Scientist: The target is an HMA domain-containing protein: MNVALKIEGLSCGHCVKAVENILGDLEGVKQYTVNLPDKATVEFDENTINIEQIKQSINDSEIYKAL

The starting binder is an antibody Fv, numbered sequentially along each chain: VH: QVQLVQSGAEVKKPGSSVKVSCKASGGTFDVFQFGWVRQAPGQGLEWVGSVLPIHDKANYARKFQGRVTITADKSSNIAYMELTSLRFEDTAVYYCARSIEIEEGGRPFPLLGAFDVWGQGTTVTVSS VL: QSALTQPPSASGSPGQSVTISCTGTYNNPKGLRHVSWYQQHAGKVPKLMIFEVNKRPSGVPDRFSGSKSGNTASLTVSGLQAEDEADYYCSSYTYSKMILVFGGGTKLTVL

Here is the predicted structure of the unmutated complex.
């Protein structure tokens, strides 16, 4: 399944790398791209993880917020 | 050259608190992660927690949750670790460390979770 | 990742290769991620030797290499030298929780 997310808090290249690593750590996330100023696309296995869990993992940082 | 200089050794009684400082010099401060790692005598390395000053975000190992506070003062480039309710087993050398800087596309990037610049360590002894 | 297991000791003769393992206790299908290795000589501060599984900081010789297979990371020291005698610690970092864990350490003896 492929979803586009809007990400708040992506102010720099460091932020892109951090969000990429958050997504890459999640079981069920297959592929992702993170682009300034505020975009992510995520391919995931919806039998393993759902979009709310993906958003929650980004939001758990308390730095970045997935809308 | 980036350097981390820590405050001096401390001798504390059980139940008291200690606050260790870590002054960073020779580079930028705000975008780097600062970690606190302790080592009890004859023991291995143990992560206490870290802070990311630019976002004012600290994270702690579960065993320290509730009695450690890690902060950063961006105006002075000093990171702090305060540990309360000290116990004999808190006797250790406490290191501060800064995240490694990598380069992508000709621009430096701090990478979280890997520490290549270390302070000299601060010995905290808890003794009655 | 809640714990990392390393052998307590390893040894080799000068010129040989030694591999130190680091195994996570939680079986993550993605395996270990964001693994670093630190060298610590007696009485000295730790030194970062490997980060992100297999990358070397500037100034670390290429005889230090890292790899992983599933939930086990490995540090290989080739062309073993007397100065490689030290304690070695792995670590793993989890970005979603911003949590770091160290392994228990391995004492490497050069015979």
């Amino acid at each position: 399944m492929n979803v586009a997310l809007k990400i708040e808090g992506l102010s720099c290249g460091h932020c892109v790398k951090a969000v990429e690593n958050i997504l890459g750590d999640l079981e069920g996330v297959k592929q992702y791209t993170v682009n300034l100023p505020d975009k992510a696309t995520v391919e995931f296995d919806e039998n393993t993880i759902n979009i709310e869990q993906i958003k929650q993992s980004i939001n758990d940082s308390e730095i970045y917020k997935a809308l | 050259q980036v350097q981390l200089v820590q405050s001096g050794a401390e001798v504390k009684k059980p139940g008291s608190s200690v606050k260790v400082s870590c002054k960073a010099s020779g580079g930028t401060f705000d975008v780097f992660q600062f970690g606190w790692v302790r080592q009890a005598p004859g023991q291995g390395l143990e992560w206490v927690g870290s802070v990311l000053p630019i976002h004012d975000k600290a994270n702690y190992a579960r065993k320290f949750q509730g009695r450690v506070t890690i902060t950063a003062d961006k105006s002075s480039n000093i990171a702090y670790m305060e540990l309360t309710s000290l116990r004999f087993e808190d006797t250790a050398v406490y290191y501060c460390a800064r995240s490694i800087e990598i380069e992508e596309g000709g621009r430096p990037f701090p990478l979280l979770g890997a520490f290549d610049v270390w302070g000299q360590g601060t010995t905290v002894t808890v003794s009655s | 990742q809640s714990a990392l297991t390393q052998p307590p000791s390893a040894s080799g003769s000068p010129g040989q290769s030694v591999t130190i393992s680091c195994t996570g206790t939680y079986n993550n299908p993605k395996g270990l991620r964001h693994v670093s290795w630190y060298q610590q000589h007696a009485g000295k501060v730790p030194k970062l030797m490997i980060f992100e599984v297999n990358k070397r900081p500037s100034g670390v010789p290429d005889r230090f290499s890292g790899s992983k297979s599933g939930n086990t990371a490995s540090l290989t020291v080739s062309g073993l030298q007397a100065e490689d005698e030290a304690d070695y610690y792995c670590s793993s970092y989890t970005y979603s929780k911003m949590i770091l864990v160290f392994g228990g350490g391995t004492k490497l003896t050069v015979l």

How does it sit?

Colleague: Heavy-chain CDR-H3 lies against target H14 and K17, while CDR-H2 meets target E62 and I63. The light-chain loops cover the helix bearing target N21 and D25 and the loop after it, and also reach target D60. Every structure and outcome here is computed, with none measured in an experiment.

Scientist: What does heavy-chain V31I do?

Colleague: Predicted affinity is about the same. In CDR-H1, valine and isoleucine both rest against target H14, so the extra methyl group seems to add little. The starting design remains the reference.

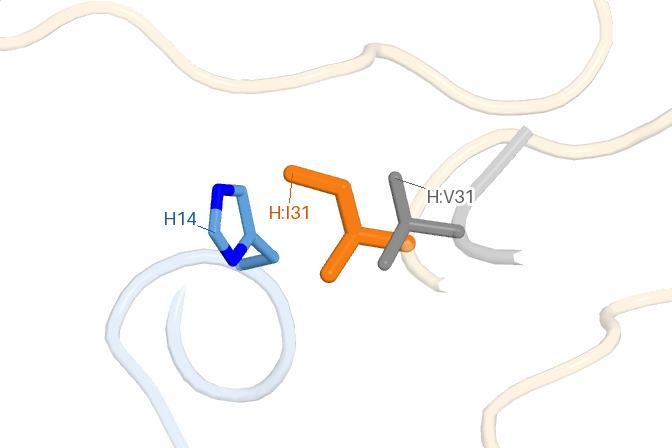
Heavy-chain V31I beside target H14, with the old side chain gray, the new one orange and the target blue. In every panel, a dashed line is a polar contact in that particular model; the text counts only contacts that most of the models share.

Scientist: And heavy-chain L111F, in CDR-H3?

Colleague: It is computed to be neutral, so leucine stays. Leucine packs against target K17, which phenylalanine only grazes. Among other shifts, heavy-chain E104 loses its salt bridge to K17 while light-chain S96 gains a backbone hydrogen bond with target S61. The gains and losses may cancel.

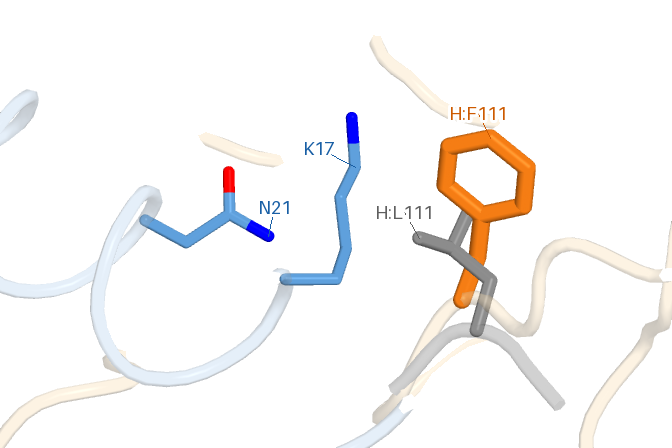
Heavy-chain L111F with target K17 and N21.

Scientist: What about its neighbor, heavy-chain P110A?

Colleague: Predicted affinity is higher, and this mutant becomes the reference. Proline packs against target H14, whereas alanine makes a backbone hydrogen bond to it. Removing the proline ring frees an amide NH and loosens the backbone, either of which could allow that bond.

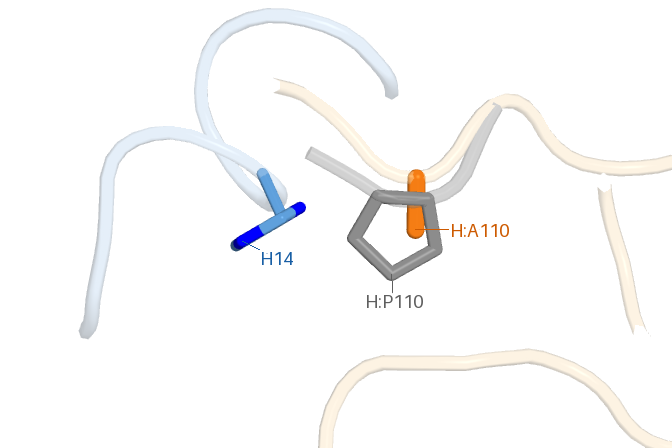
Heavy-chain P110A with target H14.

Scientist: How does light-chain H34N fare, in CDR-L1?

Colleague: The substitution is computed to be unfavorable. Histidine lies against target N21 and hydrogen-bonds to target D25, but asparagine holds no stable contact. Though polar, it is probably too short to do both jobs.

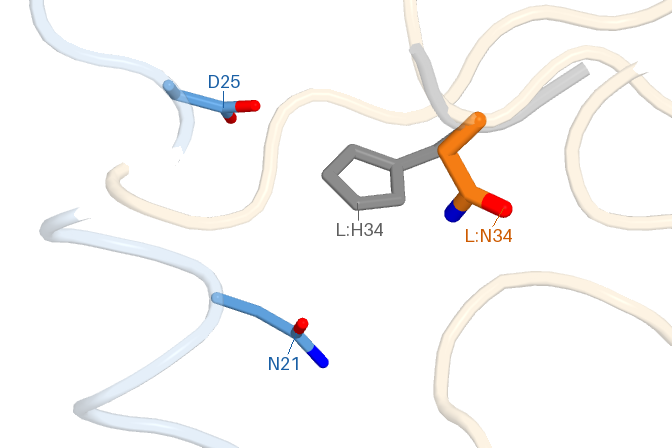
Light-chain H34N with target N21 and D25.

Scientist: What happens with heavy-chain L111Q?

Colleague: Predicted affinity is lower. Leucine in the current reference only brushes target N21, as does glutamine, so the contacts don't explain the drop. Since phenylalanine is tolerated, this position may prefer a hydrophobic side chain.

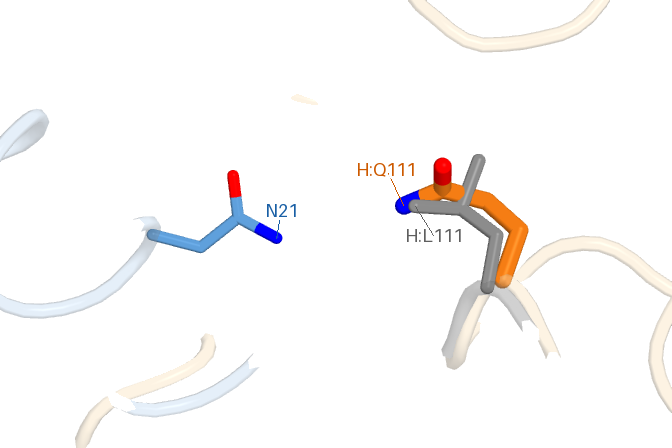
Heavy-chain L111Q with target N21.

Scientist: And light-chain H34Y?

Colleague: This mutant has lower predicted affinity than the reference. Tyrosine hydrogen-bonds to the side chain and backbone of target N21 and packs against N21 and D25, but histidine's hydrogen bond to D25 is gone. Asparagine loses it too, suggesting that this bond matters more than added contact.

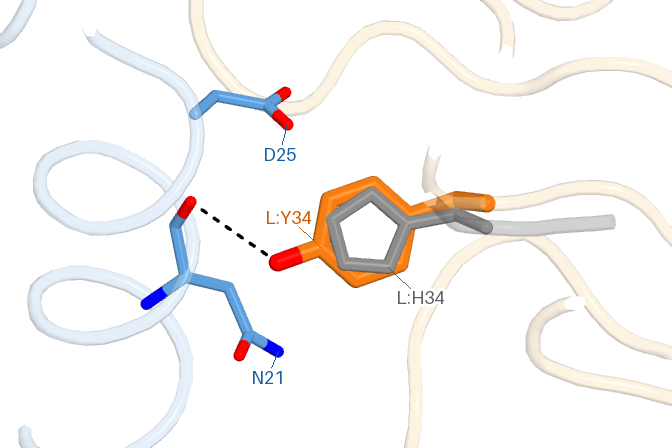
Light-chain H34Y with target N21 and D25.

Scientist: What does heavy-chain H55W do in CDR-H2?

Colleague: Predicted affinity is far lower. Histidine sits against target I63, while tryptophan cannot be placed with confidence, so its contacts are unknown. The double ring may be too bulky here.

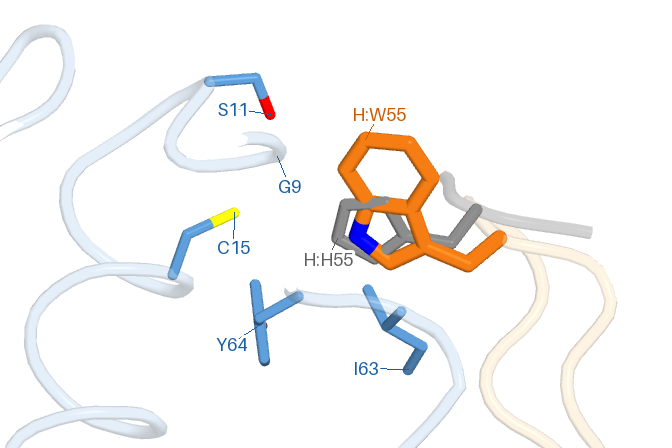
Heavy-chain H55W with target G9, S11, C15, I63 and Y64.

Scientist: How about light-chain M98S, in CDR-L3?

Colleague: It is computed to be unfavorable. Methionine in the reference packs against target I63, and serine makes no lasting contact. A short, polar side chain probably leaves that hydrophobic surface less covered.

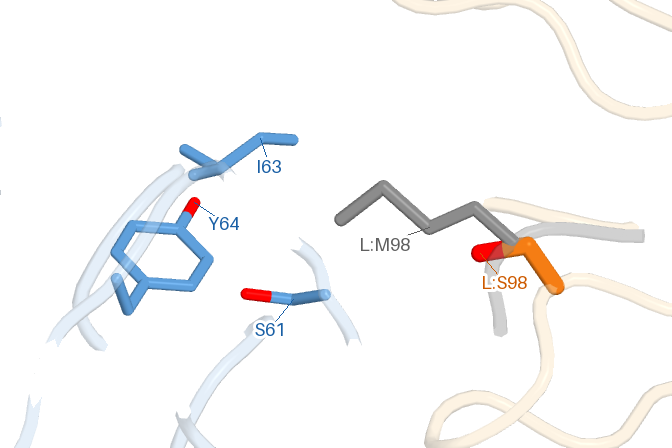
Light-chain M98S with target S61, I63 and Y64.

Scientist: And heavy-chain K57R, in CDR-H2?

Colleague: Predicted affinity comes out lower. Both residues lie against target E62 and I63, but only lysine forms a salt bridge with E62. The charge is unchanged, so arginine's longer reach and flat tip presumably suit the geometry less well.

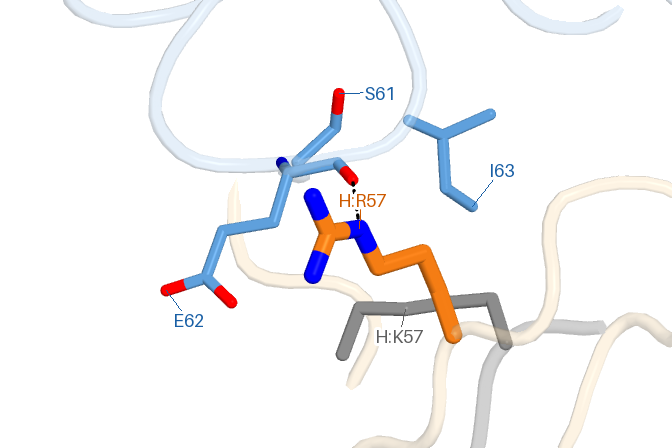
Heavy-chain K57R with target S61, E62 and I63.

Scientist: What comes of heavy-chain F109Y, in CDR-H3?

Colleague: Predicted affinity is essentially unchanged, and the reference stands. Phenylalanine contacts target G13 and K17; tyrosine contacts H14 and K17, adding a hydrogen bond to K17. Meanwhile light-chain K97 loses its salt bridge with target D60, which may offset any gain.

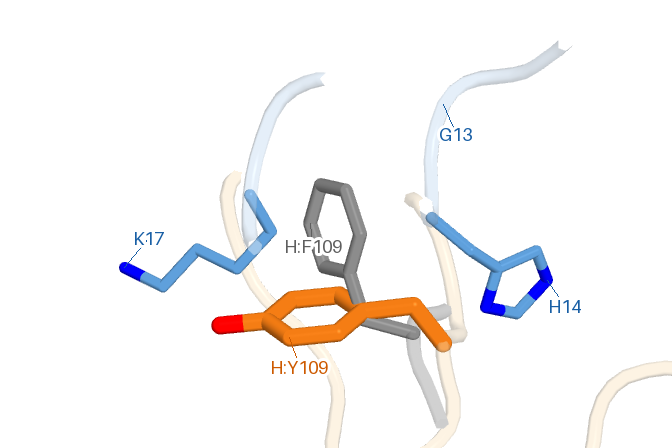
Heavy-chain F109Y with target G13, H14 and K17.

Scientist: How does heavy-chain H55R compare?

Colleague: The substitution is computed to be unfavorable. Arginine keeps histidine's contact with target I63 and also reaches target G9, so no lost contact accounts for it. Together with tryptophan, it suggests that larger side chains fit poorly here.

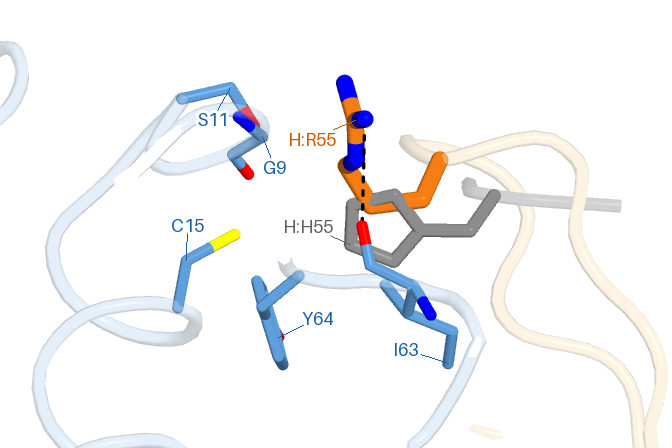
Heavy-chain H55R with target G9, S11, C15, I63 and Y64.

Scientist: What about light-chain Y95F, in CDR-L3?

Colleague: There is little change in predicted affinity, so tyrosine stays. Phenylalanine still packs against target N21 and I22, but gives up the hydrogen bond to N21 and the contact with A18. The salt bridge from light-chain K97 to target D60 also disappears. The ring's packing seems to matter more than these.

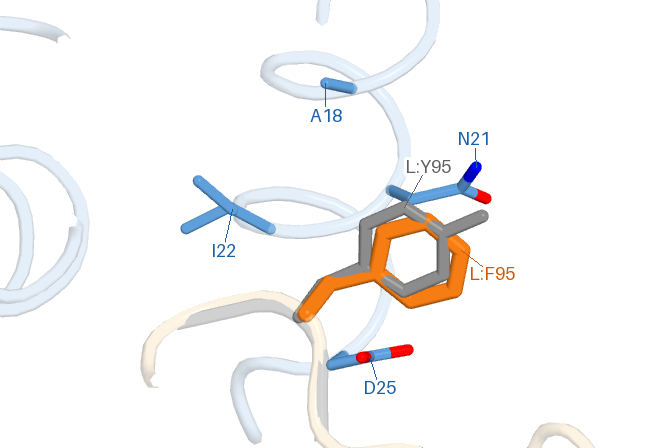
Light-chain Y95F with target A18, N21, I22 and D25.

Scientist: And heavy-chain F109L?

Colleague: This one is computed to be favorable and joins heavy-chain P110A in the reference. Phenylalanine lies against target G13 and K17, leucine against G13 and H14, and heavy-chain E104 now packs against K17. A smaller, branched side chain may fit this helix better than either aromatic ring, leaving E104 more room.

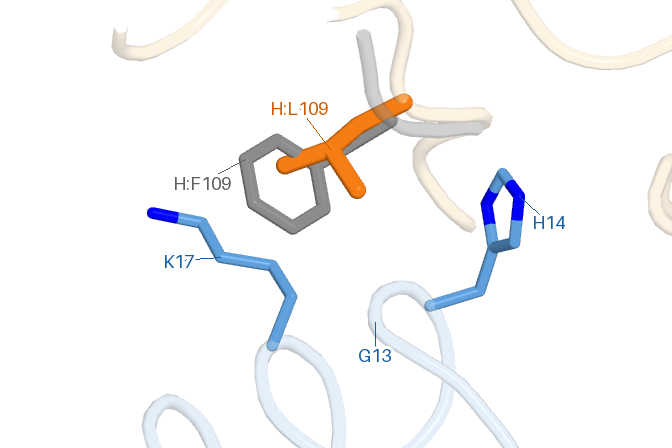
Heavy-chain F109L with target G13, H14 and K17.

Scientist: What does heavy-chain P108L do in the same loop?

Colleague: Predicted affinity holds about level, and proline stays. Both residues scarcely reach target H14, so this position probably contributes little directly.

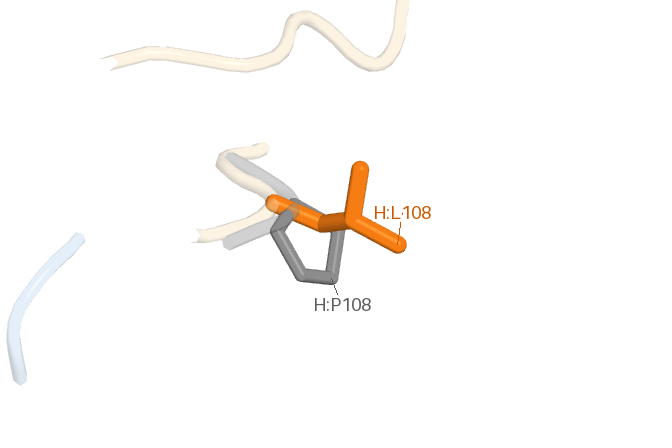
Heavy-chain P108L, with no target residue near enough to be drawn.

Scientist: And light-chain S96P, in CDR-L3?

Colleague: Predicted affinity is higher, so the substitution is carried forward. Serine touches target S57 and shares a backbone hydrogen bond with target S61. Proline gives up that bond but nestles against target I22, S57, D60 and S61. Its ring probably fills the space between these helices better, and may also stiffen the loop.

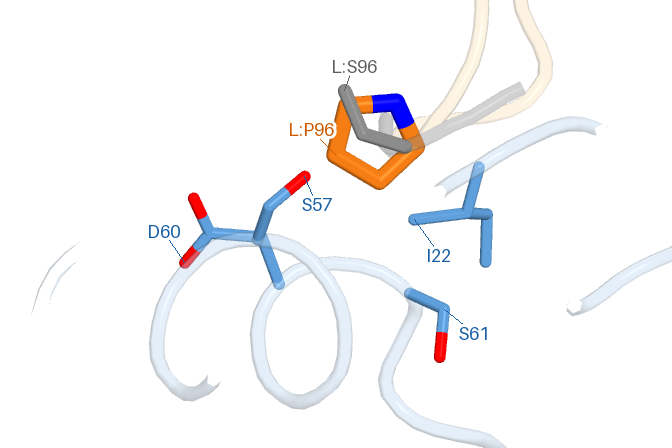
Light-chain S96P with target I22, S57, D60 and S61.

Scientist: Which design comes out best overall?

Colleague: The one combining heavy-chain P110A, heavy-chain F109L and light-chain S96P. Its predicted affinity is far higher than the starting design's, and its interface is modelled with confidence.

Its sequence is: VH: QVQLVQSGAEVKKPGSSVKVSCKASGGTFDVFQFGWVRQAPGQGLEWVGSVLPIHDKANYARKFQGRVTITADKSSNIAYMELTSLRFEDTAVYYCARSIEIEEGGRPLALLGAFDVWGQGTTVTVSS VL: QSALTQPPSASGSPGQSVTISCTGTYNNPKGLRHVSWYQQHAGKVPKLMIFEVNKRPSGVPDRFSGSKSGNTASLTVSGLQAEDEADYYCSSYTYPKMILVFGGGTKLTVL

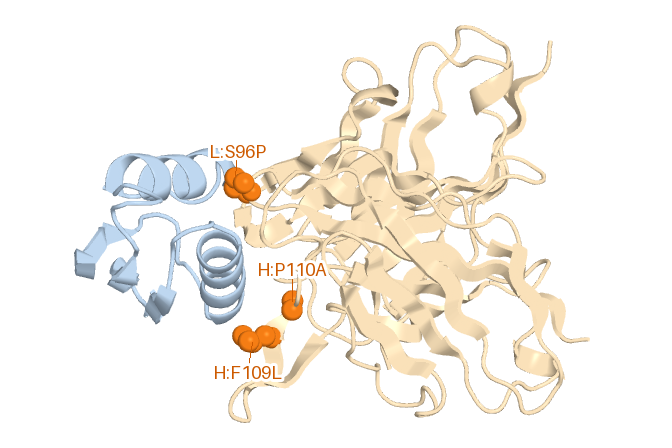
The final complex, with the target pale blue, the binder pale orange and the side chains that differ from the start as orange spheres.

Scientist: So what does this target want from a binder?

Colleague: Around target H14 and K17, the predictions favor leucine at heavy-chain 109, alanine with its backbone hydrogen bond at 110, and a hydrophobic residue at 111. Along the helix carrying target N21, I22 and D25, they favor histidine at light-chain 34, an aromatic ring at 95, and proline at 96 reaching across to target S61. At target E62 and I63, they favor lysine at heavy-chain 57, histidine at heavy-chain 55 and methionine at light-chain 98.

They disfavor larger residues at heavy-chain 55, small or polar replacements like serine at light-chain 98 and glutamine at heavy-chain 111, and substitutions that break the bond from light-chain 34 to target D25 or from heavy-chain 57 to target E62, even when the charge is kept or other contacts are added.